Side-chain changes in a minibinder against a response regulator

The target was a response regulator from Comamonadaceae, or possibly one domain of it. The binding site was a largely helical surface with a hydrophobic centre and an acidic rim.

Target sequence: MKLSDLSILVVDDDVFTQDLLTEMLGSLGITRVQCANNGHSALALLAKQPQPPHAIICDVFMPDMDGIELINALAAQRYPGGLVLLSGVDMQMLSLAKDIAQASEVTVLGAFVKPVATPVLAVALENML

Starting minibinder, 83 residues: GRRRRLRRIAREAERGARTQGFDIREVVRPLRDVLSQAGGRLARRLLRILRRFDRVVRRHGRNFDDRFWLLQFLLALLRIALR

Folding the sequences together gives this model.
Amino acid sequence: MKLSDLSILVVDDDVFTQDLLTEMLGSLGITRVQCANNGHSALALLAKQPQPPHAIICDVFMPDMDGIELINALAAQRYPGGLVLLSGVDMQMLSLAKDIAQASEVTVLGAFVKPVATPVLAVALENML
Amino acid sequence: GRRRRLRRIAREAERGARTQGFDIREVVRPLRDVLSQAGGRLARRLLRILRRFDRVVRRHGRNFDDRFWLLQFLLALLRIALR
Repeated sequence: MKLSDLSILVVDDDVFTQDLLTEMLGSLGITRVQCANNGHSALALLAKQPQPPHAIICDVFMPDMDGIELINALAAQRYPGGLVLLSGVDMQMLSLAKDIAQASEVTVLGAFVKPVATPVLAVALENML
Repeated sequence: GRRRRLRRIAREAERGARTQGFDIREVVRPLRDVLSQAGGRLARRLLRILRRFDRVVRRHGRNFDDRFWLLQFLLALLRIALR
């Protein structure tokens, strides 16, 4: 499996960030990208698909269903893919989200303060290969 | 037992999430006590996470939106402890 074979779900309430991440993933050859504005929409997309995405790139702090709630739901479903956590807030809240995901046995590929550089994202996603 | 105490703490956290002015320590203190008595690898991991959480609460716990996020975090810890 190559990096370009991955399917990715991007979860971020900021459409600019969704577009930027989609473009970054495209530059890596990853074209199977879906976007959701919040955790509820992300879970709805997951439920519609016969195969889960290989990775989810998720903003930790979102209005409505935030990243912690999404992590809890992924753990309950035993989501088999990897999780990349992004945050526009400080490092300590990001670290807590990472701790919860790991303690819930959700695979964490990386945790980054926004903005994330494309090579950094690529390295994180390569752990799915 | 321990599970009944954890469920009671979870209900208090859920109520706190809807209540302006709720003191997050109403959830942290009893959760720490239960985890300290439980022992084992999972309890020690959760206690380390709770210690880091305490530092974040001191910085962010006054804002209602941050407080809601922090209470969701505590509910996540409780769910892990209950499983």

The target's F61, I68, M93, L96 and I100 formed the centre, bordered by D64, D66, E69, D90 and D99. The binder covered this surface with helices 3 and 4. However plausible, all structures and binding effects here were computed, not measured. Each round changed the binder, working from the best design so far.

Round 1. L46A+F68Q+L77P gave a large predicted loss. Binder L46, in helix 3, and F68, in helix 4, had only grazed target A103 and D66, respectively, whereas L77 had rested against target I100. The variant could not be placed reliably on the target. Proline lacks the backbone NH that a helix needs, making L77P the likeliest cause, though it was not tested alone.

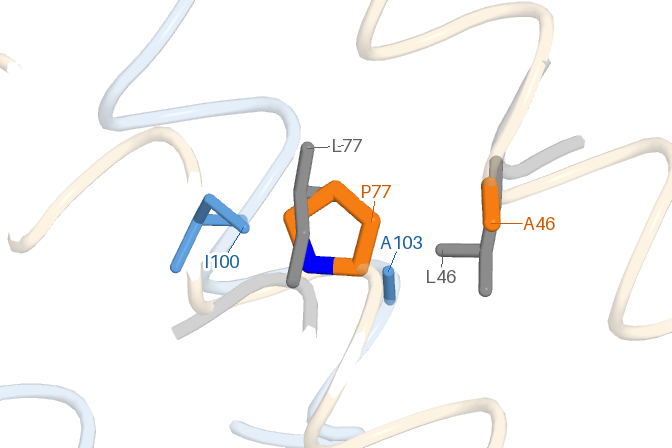
L77P and L46A overlaid on the earlier pose near target I100 and A103, with old side chains gray, new ones orange and target residues blue. Dashes in these pictures mark polar contacts in a single prediction; the text counts only contacts that most of the models share.

Round 2. With A76D+L77A, predicted affinity decreased sharply. Both helix 4 residues had lain against target I100, and no dependable binding arrangement remained. Putting a carboxylate beside a hydrophobic side chain and shortening the neighbouring leucine could each have been costly.

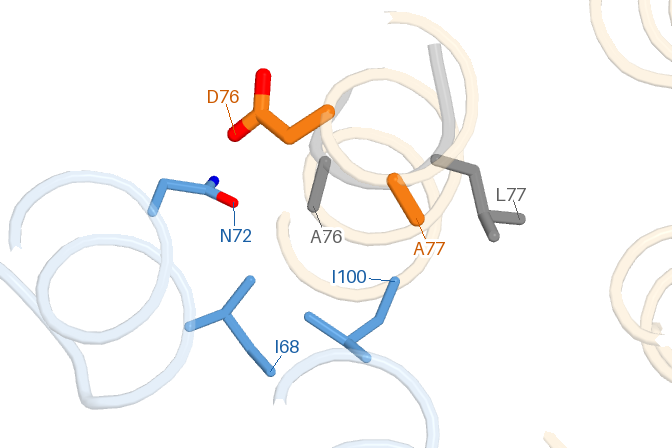
A76D and L77A overlaid on the earlier pose, beside target I68, N72 and I100.

Round 3. The predicted effect of V56E+R59P was strongly negative. In binder helix 3, V56 had contacted target Q92 and L96, and R59 had hydrogen-bonded to that same glutamine. The new complex was too uncertain to interpret, but glutamate probably suited the hydrophobic contact poorly, and proline may have distorted the helix.

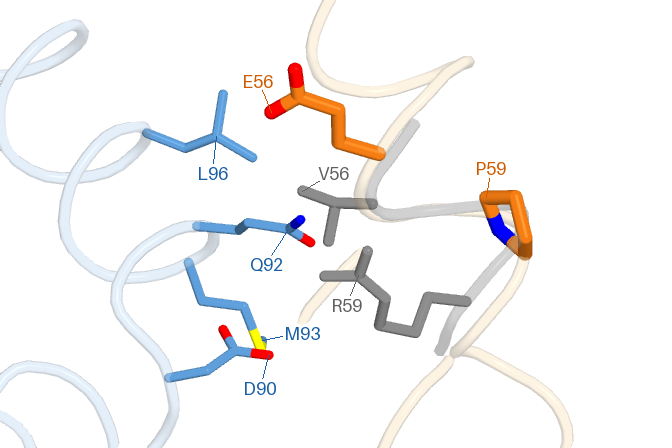
V56E and R59P with target D90, Q92, M93 and L96.

Round 4. Q72R left predicted affinity about the same. The glutamine, in helix 4, had touched target E69, while the longer, positively charged arginine formed salt bridges with both D66 and E69 of the target. Exposed charge pairs may barely repay the cost of shedding water, which could explain the lack of benefit. The change was not kept.

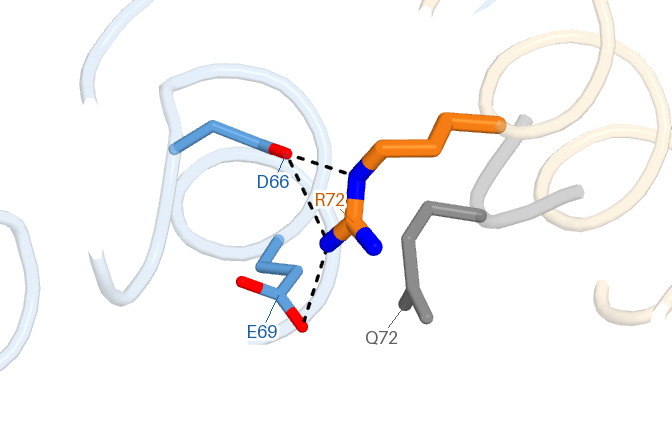
Q72R beside target D66 and E69.

Round 5. R45M+W69K+R79Q produced a large predicted loss. Binder W69, in helix 4, had spread across target V60, F61, D66, I68, M93 and L96. Binder R45 had met target A103, and R79 had just reached target N72. The variant had no well-defined position on the target. Losing the broad indole ring was a plausible cause, but the two arginine replacements could also have contributed.

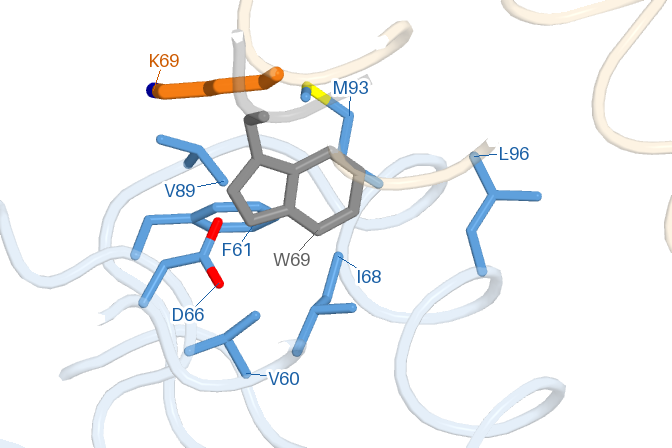
W69K among target V60, F61, I68, M93 and L96.

Round 6. R52Q alone decreased predicted affinity greatly. From helix 3, the arginine had made a hydrogen bond to target S95 and a salt bridge with target D99. Glutamine is shorter and neutral, and with it the binder could no longer be positioned with confidence. This single change suggested that the arginine's charge or reach helped anchor the helix.

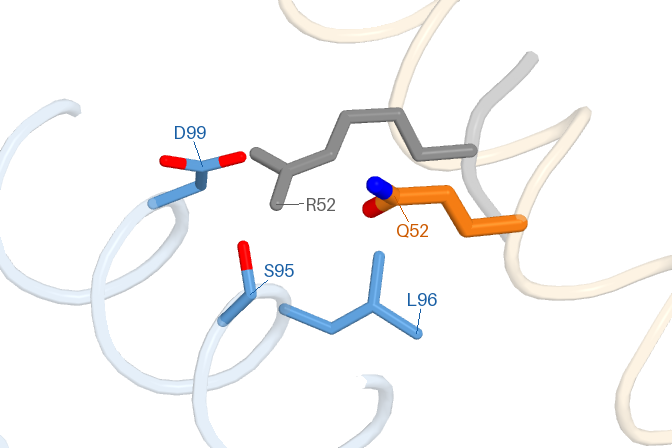
R52Q near target S95, L96 and D99.

Round 7. L77F+R79P had a strongly negative predicted effect. Binder L77 had sat against target I100, with R79 at the fringe near target N72. No trustworthy new contacts emerged. The proline may have disrupted helix 4, so the result said little about whether phenylalanine could fit at position 77.

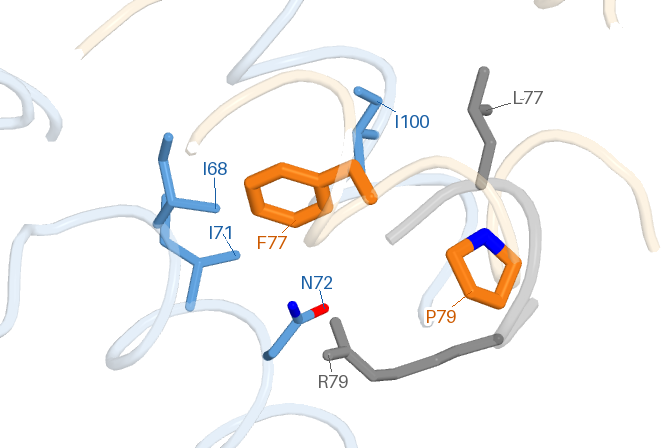
L77F and R79P with target I68, I71, N72 and I100.

Round 8. R45V+A76Q brought no appreciable predicted gain or loss. Valine in helix 3 kept only a faint contact with target A103, which the arginine had covered. Glutamine in helix 4 reached target I68 and N72, whereas alanine had met I100. Either both changes were tolerated or their effects cancelled, and the starting design remained the best design so far.

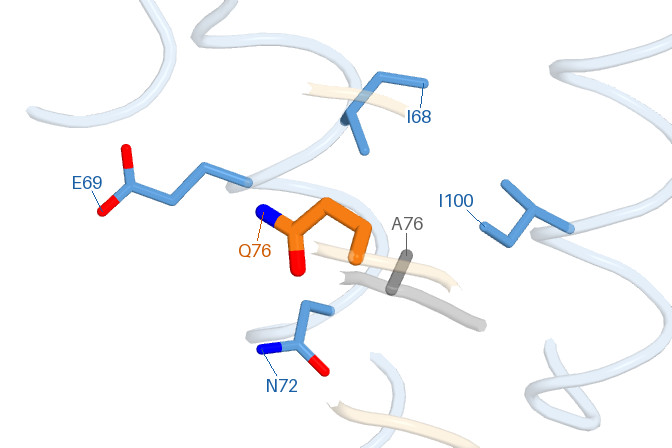
A76Q among target I68, E69, N72 and I100.

Round 9. Predicted affinity decreased steeply with R52P+Q72L+F73P. The changes removed the side chains that had paired with target D99, touched E69, and covered L96 and I100. They also put a proline into each binding helix, which probably helped explain why no convincing complex was found.

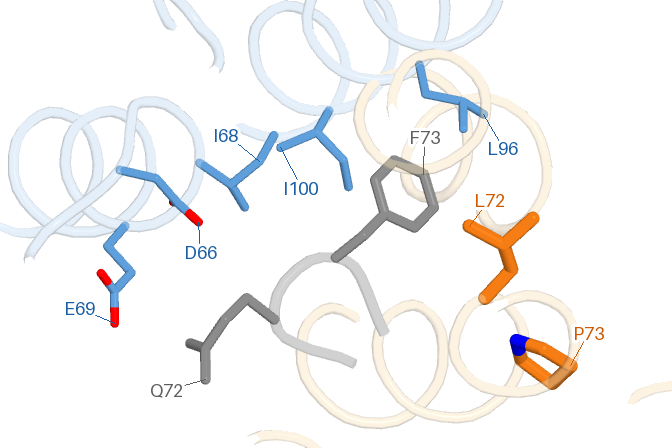
F73P and Q72L overlaid on the earlier pose, near target E69, L96 and I100.

Round 10. R52T+R55N+V56I, all in helix 3, led to a large predicted loss. Binder R55 had made no lasting target contact, and isoleucine preserved the hydrophobic character of V56, which had faced target Q92 and L96. The variant's placement was uncertain. As in round 6, losing the salt bridge from binder R52 to target D99 seemed the simplest explanation.

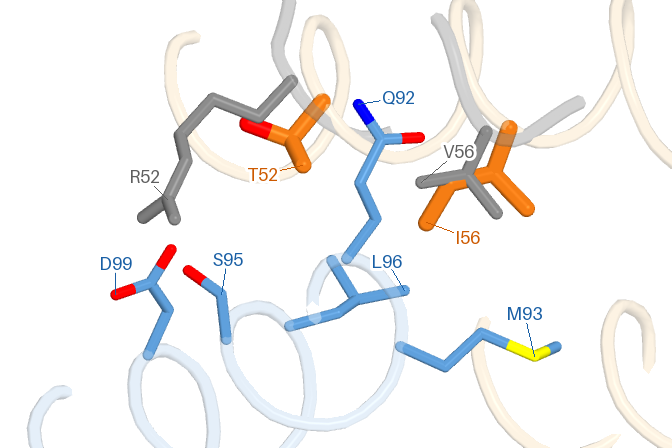
V56I and R52T with target Q92, S95, L96 and D99.

Round 11. H60R+Q72H gave a large predicted gain. In helix 3, arginine replaced histidine's hydrogen bond to target D90 with a salt bridge and stayed against M93. In helix 4, the new histidine kept the contact with target E69, added one with I68 and hydrogen-bonded to D66. Binder W69 also gained a hydrogen bond to the backbone of target V60. Both changes appeared to suit the acidic rim, although their contributions could not be separated, and both were carried forward.

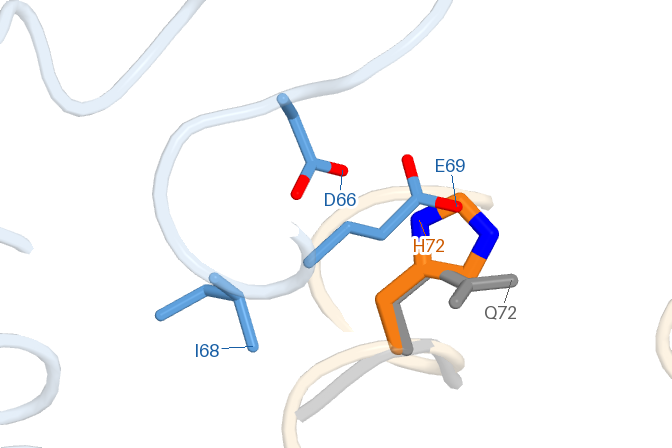
Q72H beside target D66, I68 and E69.

Round 12. With G40T+F73L+L77I, predicted affinity increased. Binder F73 had covered target L96 and I100, and leucine reached I68 and A97 as well, perhaps because a branched side chain fitted the centre better than a flat ring. Binder I77 retained the contact with target I100, while loop position 40 made no steady contact before or after. Elsewhere, binder R60 gained a hydrogen bond to target Q92, and W69 lost its bond to target V60. All three changes were kept, with none tested separately.

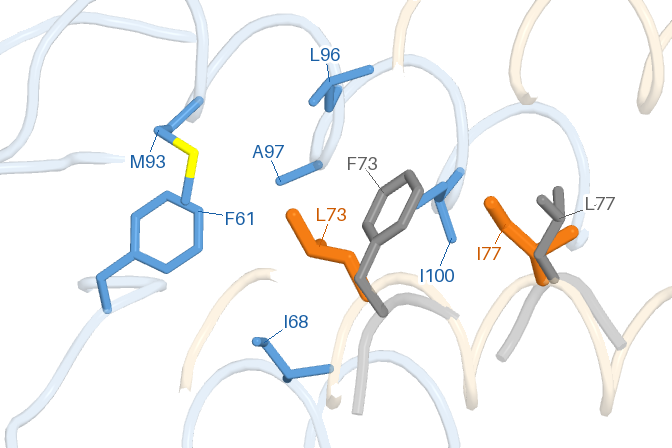
F73L and L77I among target I68, L96, A97 and I100.

Round 13. The predicted effect of L42K+W69R+H72R was positive. Binder H72, which by then lay against target M65 and I68, gave way to an arginine that formed salt bridges with target D66 and E69 and a hydrogen bond to the D64 backbone. Binder R69 covered less of the site than tryptophan had, keeping target F61 and M93 and adding V89. Position 42, in helix 3, stayed outside the interface. Added positive charge may have suited the acidic target, although arginine at 72 alone had made little difference in round 4. All three changes were carried forward.

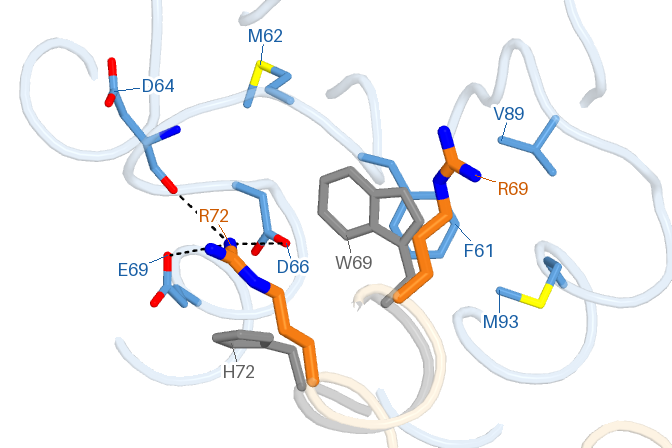
W69R and H72R with target F61, D64, D66, E69, V89 and M93.

Round 14. F53M+R79D+R83I caused a large predicted loss. Methionine in helix 3 met target L96 as phenylalanine had, and aspartate at 79 hydrogen-bonded to target N72, against which arginine had rested. The binder's terminal residue lost its glancing contacts with target N72, A75 and S104. These modest differences did not explain the loss, though making the binder less positive against an acidic target may have mattered.

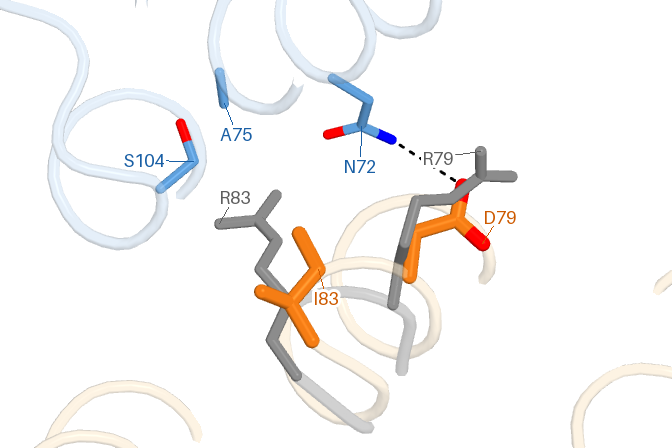
R83I and R79D near target N72, A75 and S104.

Round 15. R52L+A76V decreased predicted affinity sharply. Leucine settled against target L96 but could not replace arginine's hydrogen bond to S95 or salt bridge with D99. Valine pressed more closely on target N72 and I100 than alanine had, while binder I80 lost its contact with I100. The result fitted the earlier losses at position 52, although valine may have shared responsibility.

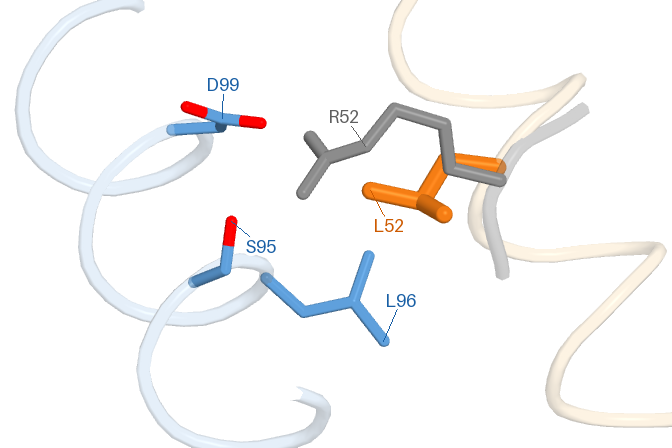
R52L beside target S95, L96 and D99.

Round 16. R60L+I77V had a negative predicted effect. Leucine at 60 still touched target M93 but gave up the salt bridge with D90 and the hydrogen bond to Q92. Valine at 77, like isoleucine, contacted target I100. The missing polar interactions were therefore the more likely cause, though a cost from the smaller valine was not excluded.

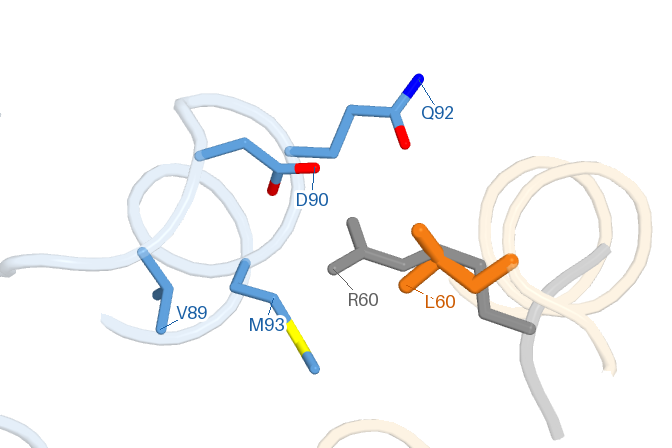
R60L with target V89, D90, Q92 and M93.

Round 17. R69E+R72K+A76R, all in helix 4, resulted in a large predicted loss. Binder R69 had lain across target F61, V89 and M93, R72 had engaged target D64, D66 and E69, and A76 had skimmed target I68, N72 and I100. The variant's binding geometry was unresolved. A negative charge near the acidic rim, lysine's more limited hydrogen bonding and crowding at 76 were all possible causes.

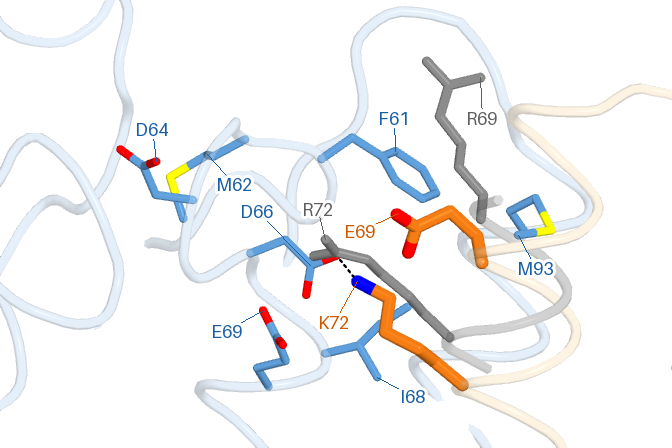
R72K and R69E among target F61, D64, D66, E69 and M93.

Round 18. R69W, which restored the starting residue, left predicted affinity essentially unchanged. Both side chains contacted target F61 and M93, with tryptophan meeting target D66 and I68 instead of V89. Arginine's long chain and flat end apparently served about as well as an indole ring, suggesting that W69R had not driven the gain in round 13. Arginine was retained.

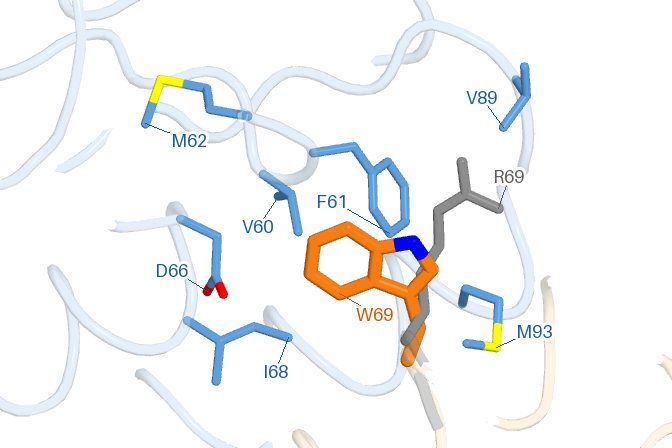
R69W with target F61, D66, I68, V89 and M93.

Round 19. A76G increased predicted affinity. Alanine had made only marginal contact with target I68, N72 and I100, and glycine remained in light contact with I68 and I100. The contacts did not explain the gain, and glycine usually destabilizes a helix. Removing the methyl group may have let helix 4 settle differently, but the tolerance of glutamine in round 8 argued against a simple size rule. The change was kept.

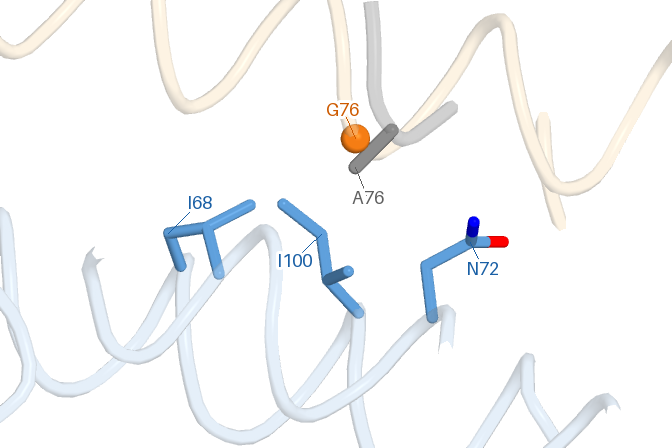
A76G near target I68, N72 and I100.

The design from round 19 was the best overall. It carried G40T+L42K+H60R+W69R+Q72R+F73L+A76G+L77I and showed a large predicted gain over the start, with a confidently modelled interface.

Final sequence: GRRRRLRRIAREAERGARTQGFDIREVVRPLRDVLSQAGTRKARRLLRILRRFDRVVRRRGRNFDDRFRLLRLLLGILRIALR

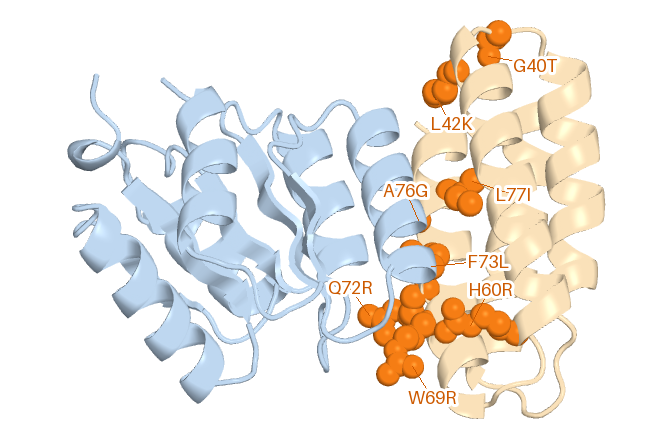
The whole final complex, with the target pale blue, the binder pale orange and side chains that differ from the start as orange spheres.

The predictions favored a binder that covered the target's hydrophobic centre and met its acidic rim with arginines. Binder F53 and V56 lay against target L96, while L73, I77 and I80 gathered around target I100, with L73 also reaching target F61, I68, L96 and A97. Hydrophobic side chains suited these positions, although the preference for leucine at 73 and isoleucine at 77 rested on one combined change.

At the rim, the clearest case was for binder R52 opposite target D99, since every variant that replaced it suffered a large predicted loss. The predictions also favored designs with R60 facing target D90 and Q92, and R72 facing target D66 and E69, though both arrived alongside other changes. Binder position 69 accepted either arginine or tryptophan over target F61 and M93, and glycine was preferred to alanine at 76. The predictions disfavored every variant that put a proline or a new acidic residue into either binding helix, although these always accompanied other changes.